Student: Which surface of the target, a thioredoxin from Prevotella sp. P3-122, does this nanobody cover? Here are the starting sequences, numbered sequentially along each chain.

Target: MALVMQAQRVEVRYFHGKQRCITCRSIEKCAKEVLDESFASWQKNKKIGMKVIDFSTEQGKPVAADHKVSFSSLFIVKIDKNGKETRTDLTRQGFQYAKRNPAEFKKIVKEEITKALK

Nanobody: QVQLVESGGGLVQAGGSLRLSCAASGATDRILFYTWFRQAPGKEREFVAAVPAFDDITTYLPSVKGRFTISRDNAKNTVYLQMSSLKPEDTAVYYCGGIITSGFGKASAYDYWGQGTQVTVSS

Backbone model:
């Protein structure tokens, strides 16, 4: 299809459980803001999207198991034309920066999304 | 190369308290969670508590919640387990663990382990 670009796509995956963690919510907020502020046109053309996975649900449990997560987590996932995934785990950086220095975390998220688009 | 060294174990009467320490050294900058596990004779390692290296959000085994507190002191690069209201069922070797992912609940996922410290709770 001439209109369907053969280019890979990027999916930002945020995982959470039932717990109400301030840092956990800050990670999600930062990721959404990066997409809205720096990648709006990429979201519109569906080359970049965000998925929020609640691993306390029956639907989310297998996805979380596949990513080997037990706690709030953030991944930048590059998906090639064949569906092969390259996953970059930003969970550590999220706990380190998202609450205390959100600008630094957003910079990291933006950099990793930019790398994944190349 | 990370070293984790536990200390503070011992014999204590039921209802008593102990504080375990885990001194971390080496290239610890990649560790995302510090944890305590325990292993009773003939049993597999059981998750007890987790704390992220960069935040104070804690997770506990339900049977110890309210009795045990995990904490860390980044200046000393040390993780603590404050145990109170101890029961004979808490008798085990306690292990400090370090993991570079958020999958802290399974012992097989761990990158770093200490040698363990024995806690014995007498009735």
């Amino acid at each position: 299809m001439a209109l369907v670009m053969q280019a890979q796509r990027v999916e930002v995956r945020y995982f959470h459980g039932k717990q109400r963690c301030i840092t956990c919510r800050s990670i999600e907020k930062c990721a959404k803001e990066v997409l809205d502020e720096s990648f709006a046109s990429w979201q519109k053309n569906k080359k970049i999207g965000m998925k929020v996975i609640d691993f306390s649900t029956e639907q989310g449990k297998p996805v979380a198991a596949d990513h080997k997560v037990s706690f709030s987590s953030l991944f930048i996932v590059k998906i090639d034309k064949n569906g092969k995934e390259t996953r970059t785990d930003l969970t550590r950086q999220g706990f380190q920066y998202a609450k205390r220095n959100p600008a630094e975390f957003k910079k990291i998220v933006k950099e990793e999304i930019t790398k994944a688009l190349k | 190369q990370v070293q984790l060294v536990e200390s503070g174990g011992g014999l204590v009467q039921a209802g008593g308290s102990l504080r375990l320490s885990c001194a971390a050294s080496g290239a610890t900058d990649r560790i995302l969670f510090y944890t305590w596990f325990r292993q009773a004779p003939g049993k597999e390692r059981e998750f007890v508590a987790a704390v992220p290296a960069f935040d104070d959000i804690t997770t506990y085994l339900p049977s110890v919640k309210g009795r045990f507190t995990i904490s860390r002191d980044n200046a000393k690069n040390t993780v603590y387990l404050q145990m109170s209201s101890l029961k004979p069922e808490d008798t085990a070797v306690y292990y400090c663990g370090g993991i570079i992912t958020s999958g802290f609940g399974k012992a097989s996922a761990y990158d770093y382990w200490g040698q363990g410290t024995q806690v014995t709770v007498s009735s």

Tutor: It covers the target's loop around S70 and F71, a nearby patch at C21 and T23, and a helical face bearing T91, R92, F95 and Q96. All the structures and binding changes here are computed, not measured. Each round mutates the best nanobody so far, the working design, and is compared with it.

Student: Predicted binding after D29L: up, down or flat?

Tutor: Down. In CDR1, D29 hydrogen-bonds through its backbone to the target's R92, and with leucine the complex cannot be modelled reliably. Leucine has the same backbone groups, so aspartate may help by shaping the loop or offering negative charge near the arginine. D29 stays.

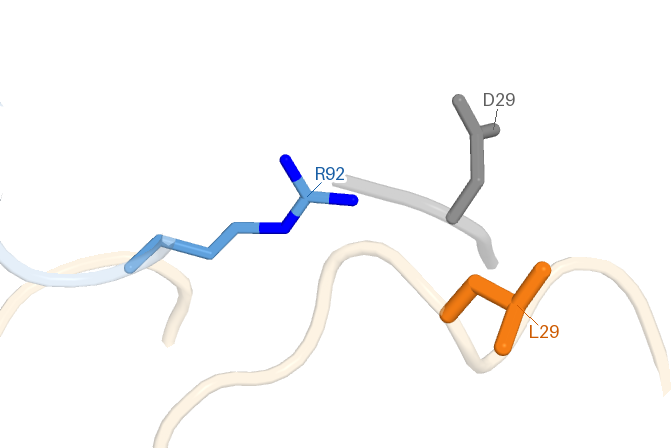
D29L beside the target's R92, with the old side chain gray, the new one orange and target residues blue. Only one of the repeated predictions is pictured each time, with dashes for its possible hydrogen bonds; the text counts only contacts that most of the models share.

Student: Say whether R30A raises predicted binding.

Tutor: It doesn't; it lowers it. R30, also in CDR1, only grazes the target's R92, yet the alanine variant has no dependable placement. So faint a contact doesn't explain the loss. R30 stays.

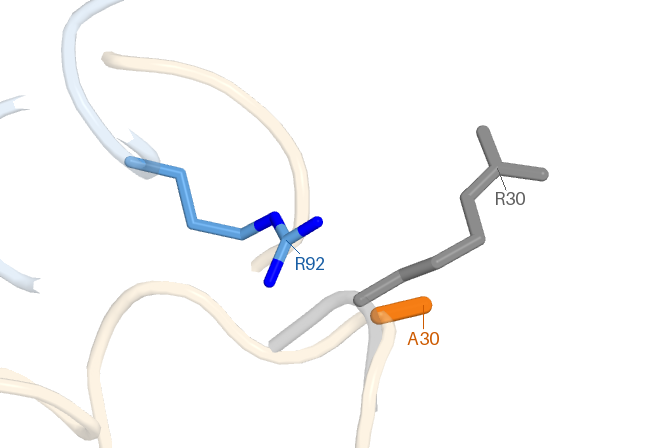
R30A, overlaid on the working design's pose, with the target's R92.

Student: Is I57V+G103W+F104Y+G105D worth synthesizing if I want tighter binding?

Tutor: Likely yes; the predicted gain is large. In CDR2, V57 lies against the target's C21 and F71, as isoleucine did. In CDR3, both glycines hardly reached the target. Now W103 rests on the target's K68 and V69, and D105 hydrogen-bonds to its S70. Y104 keeps phenylalanine's contact with F71 and adds S70.

Giving CDR3 side chains to hold this loop plausibly helps, but no single mutation can take the credit. All four enter the working design.

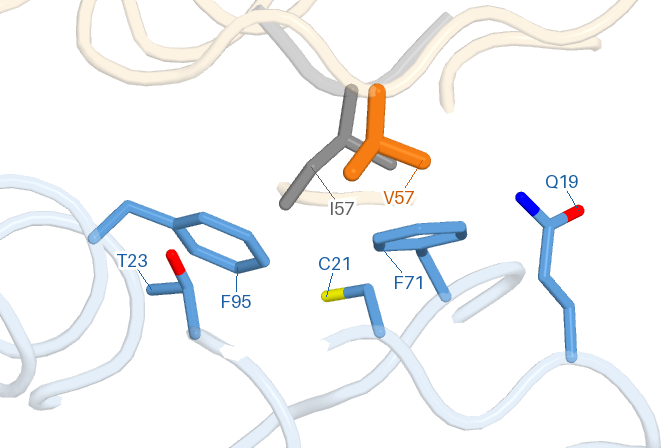
I57V with the target's Q19, C21, T23, F71 and F95.

Student: True or false: on this new background, D29L strengthens predicted binding.

Tutor: False; it gets much weaker. D29 still makes its backbone hydrogen bond to the target's R92, and leucine again leaves the docking uncertain. The remodelled CDR3 doesn't compensate, so we keep aspartate.

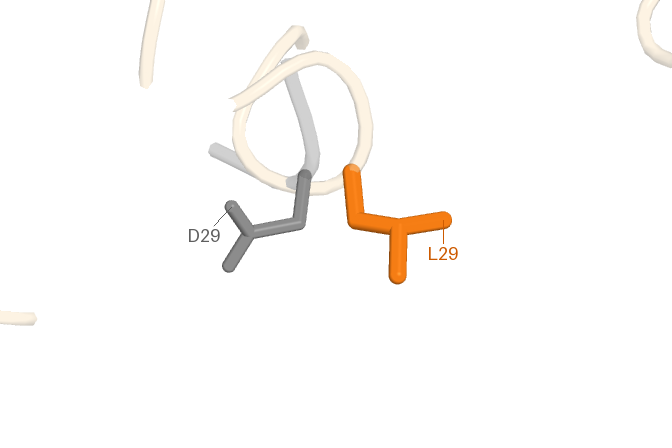
D29L, overlaid on the working design's pose, with no target residue near enough to draw.

Student: Does W103Q hurt predicted binding?

Tutor: Yes, it does. Glutamine still touches the target's K68 and V69. The binder's V57 even gains contact with the target's Q19, and its S102 a hydrogen bond to the backbone of S70. Tryptophan's broad ring probably covers the valine and the lysine's hydrocarbon stem better than a slim, polar side chain can. W103 remains.

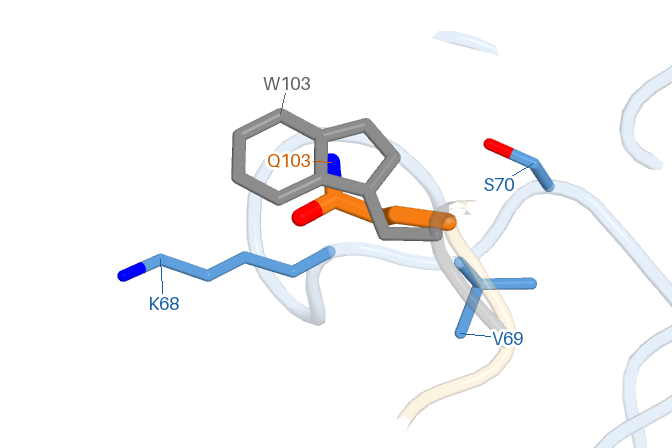
W103Q with the target's K68, V69 and S70.

Student: How does P52D+F54Q+Y104W+D105F change affinity?

Tutor: It is predicted to lower it sharply, and no trustworthy complex emerges. The binder's P52 had no lasting contact, but F54 lay on the target's F95 and Q96, Y104 on S70 and F71, and D105 hydrogen-bonded to S70. Glutamine gives up an aromatic ring and phenylalanine cannot make that bond. Either could matter, but the blame can't be divided. None is kept.

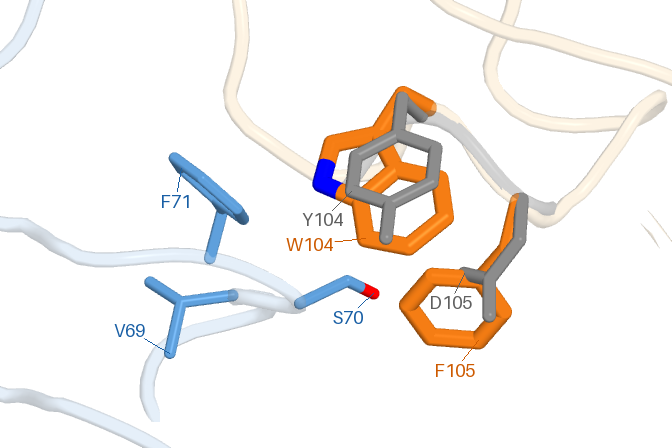
Y104W and D105F, overlaid on the working design's pose, with the target's V69, S70 and F71.

Student: Up, down or flat in the prediction for L32F?

Tutor: Down. L32, in CDR1, nestles against T91, R92 and F95 on the target's helical face. Phenylalanine reaches the same residues, and the binder's I100 gains a backbone hydrogen bond to R92, so the contacts don't account for the drop. Perhaps a rigid ring fits less comfortably. Leucine stays.

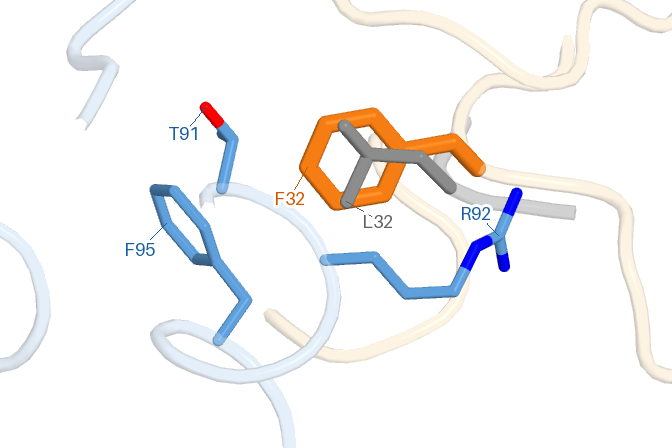
L32F with the target's T91, R92 and F95.

Student: Say whether S102I is expected to raise binding.

Tutor: It isn't; predicted binding falls a long way. In CDR3, S102 pairs backbone to backbone with the target's S70, touches F71 and hydrogen-bonds to S73. With isoleucine, the nanobody's position becomes unclear. Losing the hydroxyl and adding branched bulk probably both count against it. Serine is retained.

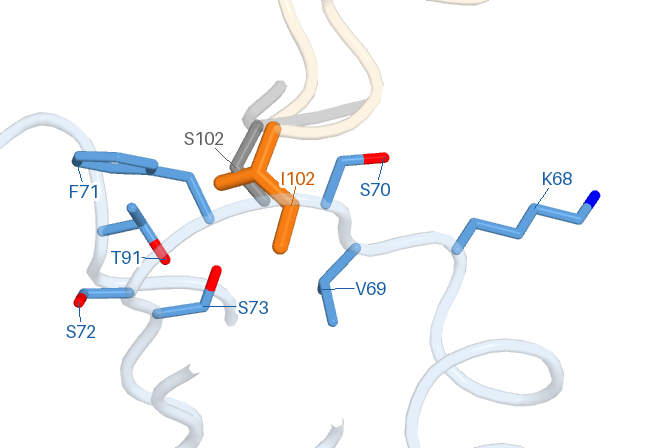
S102I, overlaid on the working design's pose, with the target's K68 through S73 and T91.

Student: Would W103S be worth making for tighter binding?

Tutor: No, it is predicted to bind far worse, with no convincing arrangement on the target. Serine is probably too short to replace the ring over the target's K68 and V69. Together with the glutamine result, that suggests a need for a large surface here. We keep W103.

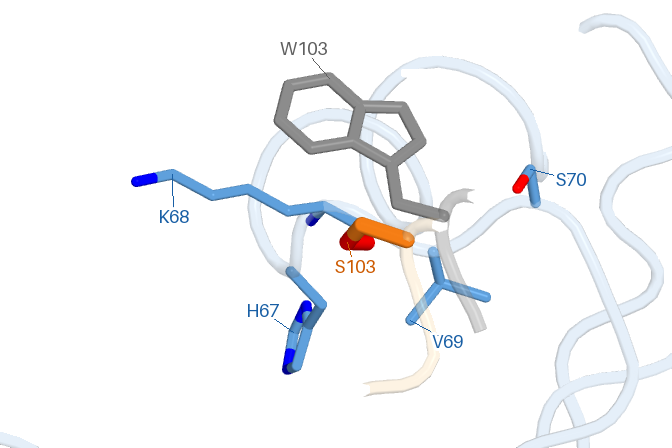
W103S with the target's H67, K68, V69 and S70.

Student: True or false: P52N strengthens modelled binding.

Tutor: True, and by a wide margin. Proline at this CDR2 position had no consistent contact, while asparagine settles against the target's F95. A flat amide can lie on an aromatic ring, and removing proline may also let the loop adjust. N52 joins the working design.

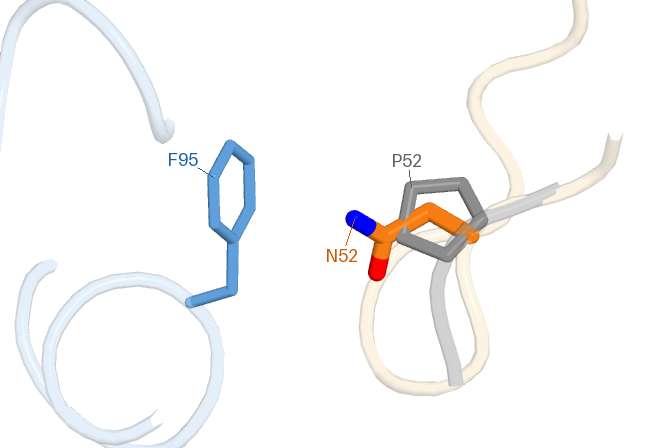
P52N with the target's F95.

Student: Does D55A hurt binding in the model?

Tutor: No, it helps. In CDR2, D55 hydrogen-bonded to the target's T23. Alanine gives that up and sits against T23 and F95, while the binder's L32 regains contact with T91 and R92. Burying a charge beside an aromatic ring is costly, so a methyl group may be worth more than the bond. A55 is carried forward.

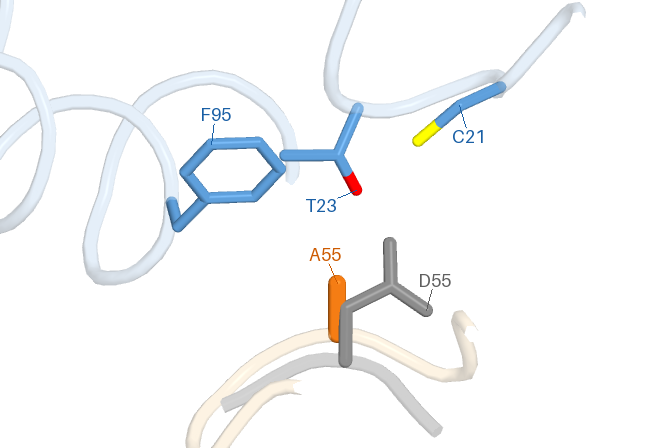
D55A with the target's C21, T23 and F95.

Student: What does A55H do to affinity?

Tutor: It is expected to lower it greatly. Histidine keeps alanine's contacts with the target's T23 and F95 and restores a hydrogen bond to T23, but the binder's L32 loses T91 and R92. As with aspartate, a larger polar group here seems to prevent close seating on the helix. Alanine stays.

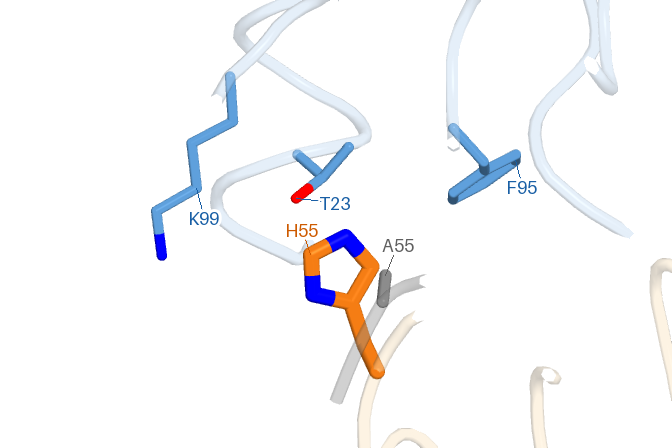
A55H with the target's T23, F95 and K99.

Student: Predicted binding after R30E+L32N+F54V+V57I: which way?

Tutor: Far down, with the binding mode unresolved. The binder's R30 only brushed the target's R92, and V57, which lay on C21 and F71, returns to the starting isoleucine. L32 and F54 both covered R92 and F95, so making one polar and shrinking the other could weaken that patch, though neither is isolated here. The working design is unchanged.

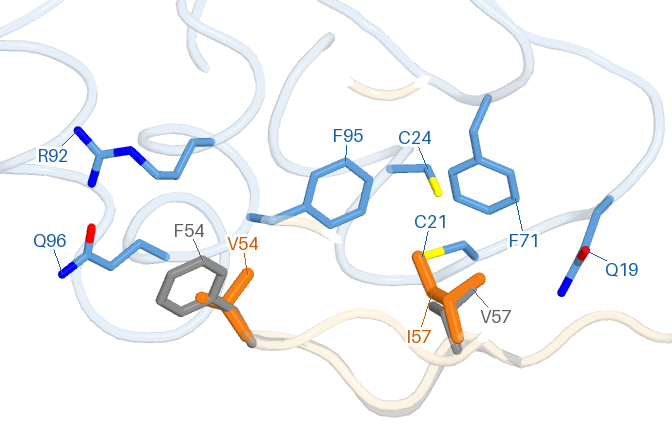
V57I and F54V, overlaid on the working design's pose, with the target's Q19, C21, C24, F71, R92, F95 and Q96.

Student: Say whether D29T+L32E+A55V+T58M raises computed binding.

Tutor: It doesn't; it lowers it heavily, and the model finds no secure fit. In the working design, D29 and T58 only skim the target's R92 and Q19, respectively. L32E puts a charge where leucine met T91, R92 and F95, and A55V adds bulk beside T23 and F95. Those are plausible causes, but only the combination is judged. All four are dropped.

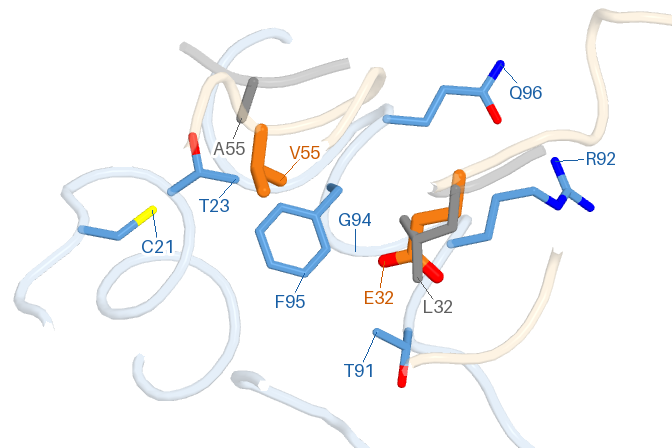
L32E and A55V, overlaid on the working design's pose, with the target's C21, T23, T91, R92, G94, F95 and Q96.

Student: Is N52L worth synthesizing for a tighter binder?

Tutor: No, its predicted binding is much worse. Leucine touches the target's F95 as asparagine did, but the binder's F54 loses its own contact with that ring. The bulkier leucine may displace its neighbor, so a more hydrophobic residue is no automatic gain beside an aromatic. N52 stays.

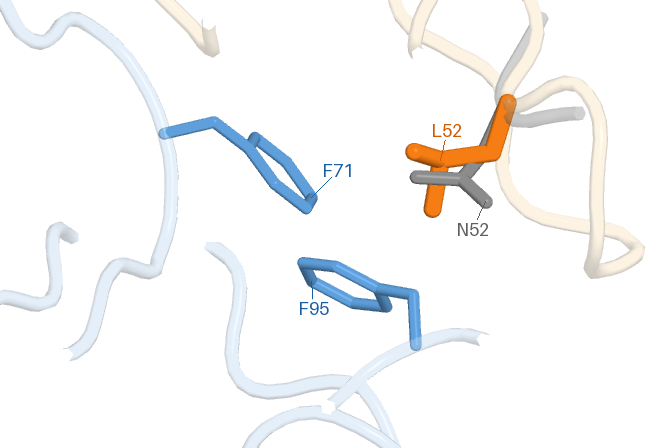
N52L with the target's F71 and F95.

Student: True or false: S102V strengthens predicted binding.

Tutor: False; it weakens considerably. Valine preserves the backbone pairing with the target's S70 and the contact with F71, and adds V69. However, the hydrogen bond to S73 disappears, and the binder's L32 loses T91. Like the isoleucine result, this suggests the site wants a small side chain with a hydroxyl. S102 remains.

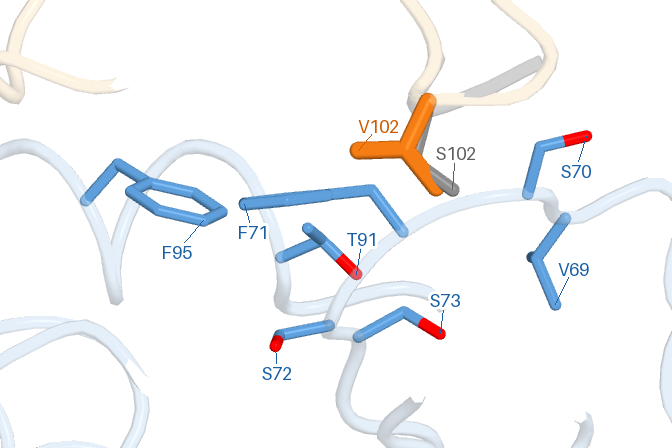
S102V with the target's V69 through S73, T91 and F95.

Student: Is Y104N expected to hurt binding?

Tutor: Yes, badly. Y104 spreads over the target's S70 and F71, and the asparagine variant cannot be placed with any certainty. A short amide probably can't substitute for ring-on-ring packing. We keep tyrosine.

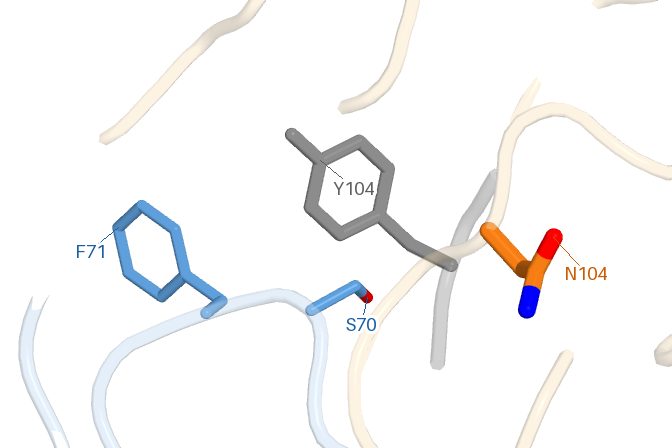
Y104N, overlaid on the working design's pose, with the target's S70 and F71.

Student: How does L32Y change affinity?

Tutor: The prediction is a steep fall. Leucine fitted against the target's T91, R92 and F95, whereas tyrosine yields no reliable complex. Phenylalanine was already unfavorable on an earlier background, and tyrosine adds length and a hydroxyl that needs a partner. The space seems better suited to leucine, which stays.

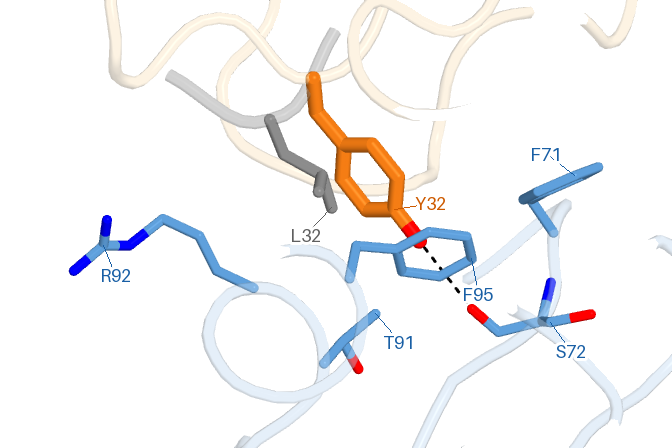
L32Y, overlaid on the working design's pose, with the target's F71, S72, T91, R92 and F95.

Student: Which design comes out best overall?

Tutor: The one carrying P52N+D55A+I57V+G103W+F104Y+G105D. It is predicted to bind far better than the starting nanobody, and its interface is modelled with confidence.

Final sequence: QVQLVESGGGLVQAGGSLRLSCAASGATDRILFYTWFRQAPGKEREFVAAVNAFADVTTYLPSVKGRFTISRDNAKNTVYLQMSSLKPEDTAVYYCGGIITSWYDKASAYDYWGQGTQVTVSS

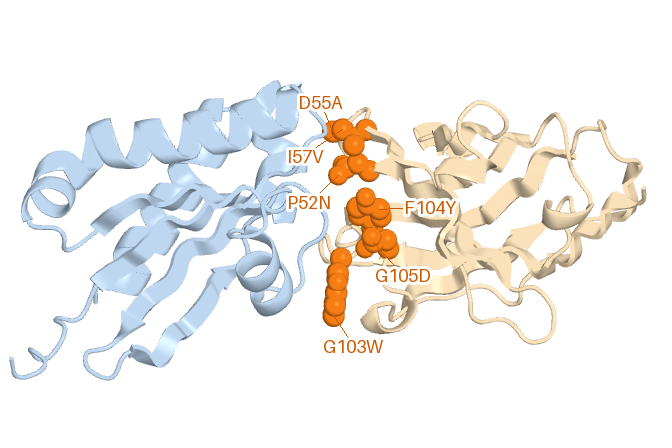
The whole final complex, with the target pale blue, the binder pale orange and the side chains that differ from the start as orange spheres.

Student: So what does this target want from a binder?

Tutor: The predictions favor close packing around its two exposed rings, F71 and F95. Against the helical face around F95, they favor an aliphatic leucine at binder position 32, a compact amide at 52 and a tiny nonpolar alanine at 55. F54 adds aromatic cover over the target's R92, F95 and Q96, though it is never changed alone.

Along the target's loop, they favor a small hydroxyl-bearing serine at binder position 102 to bond with S73, a broad tryptophan at 103 over K68, and an aromatic at 104 over S70 and F71. The binder's F33 and V57 also meet F71, and D105 hydrogen-bonds to S70, but their individual worth is untested. Keeping the binder's D29 and R30 is favored despite their light contact.

The predictions argue against aromatic rings at binder position 32, leucine at 52, larger polar groups at 55, branched hydrophobic residues at 102, and small or slim polar replacements at 103 and 104. An added hydrogen bond is a poor trade here when it costs close packing.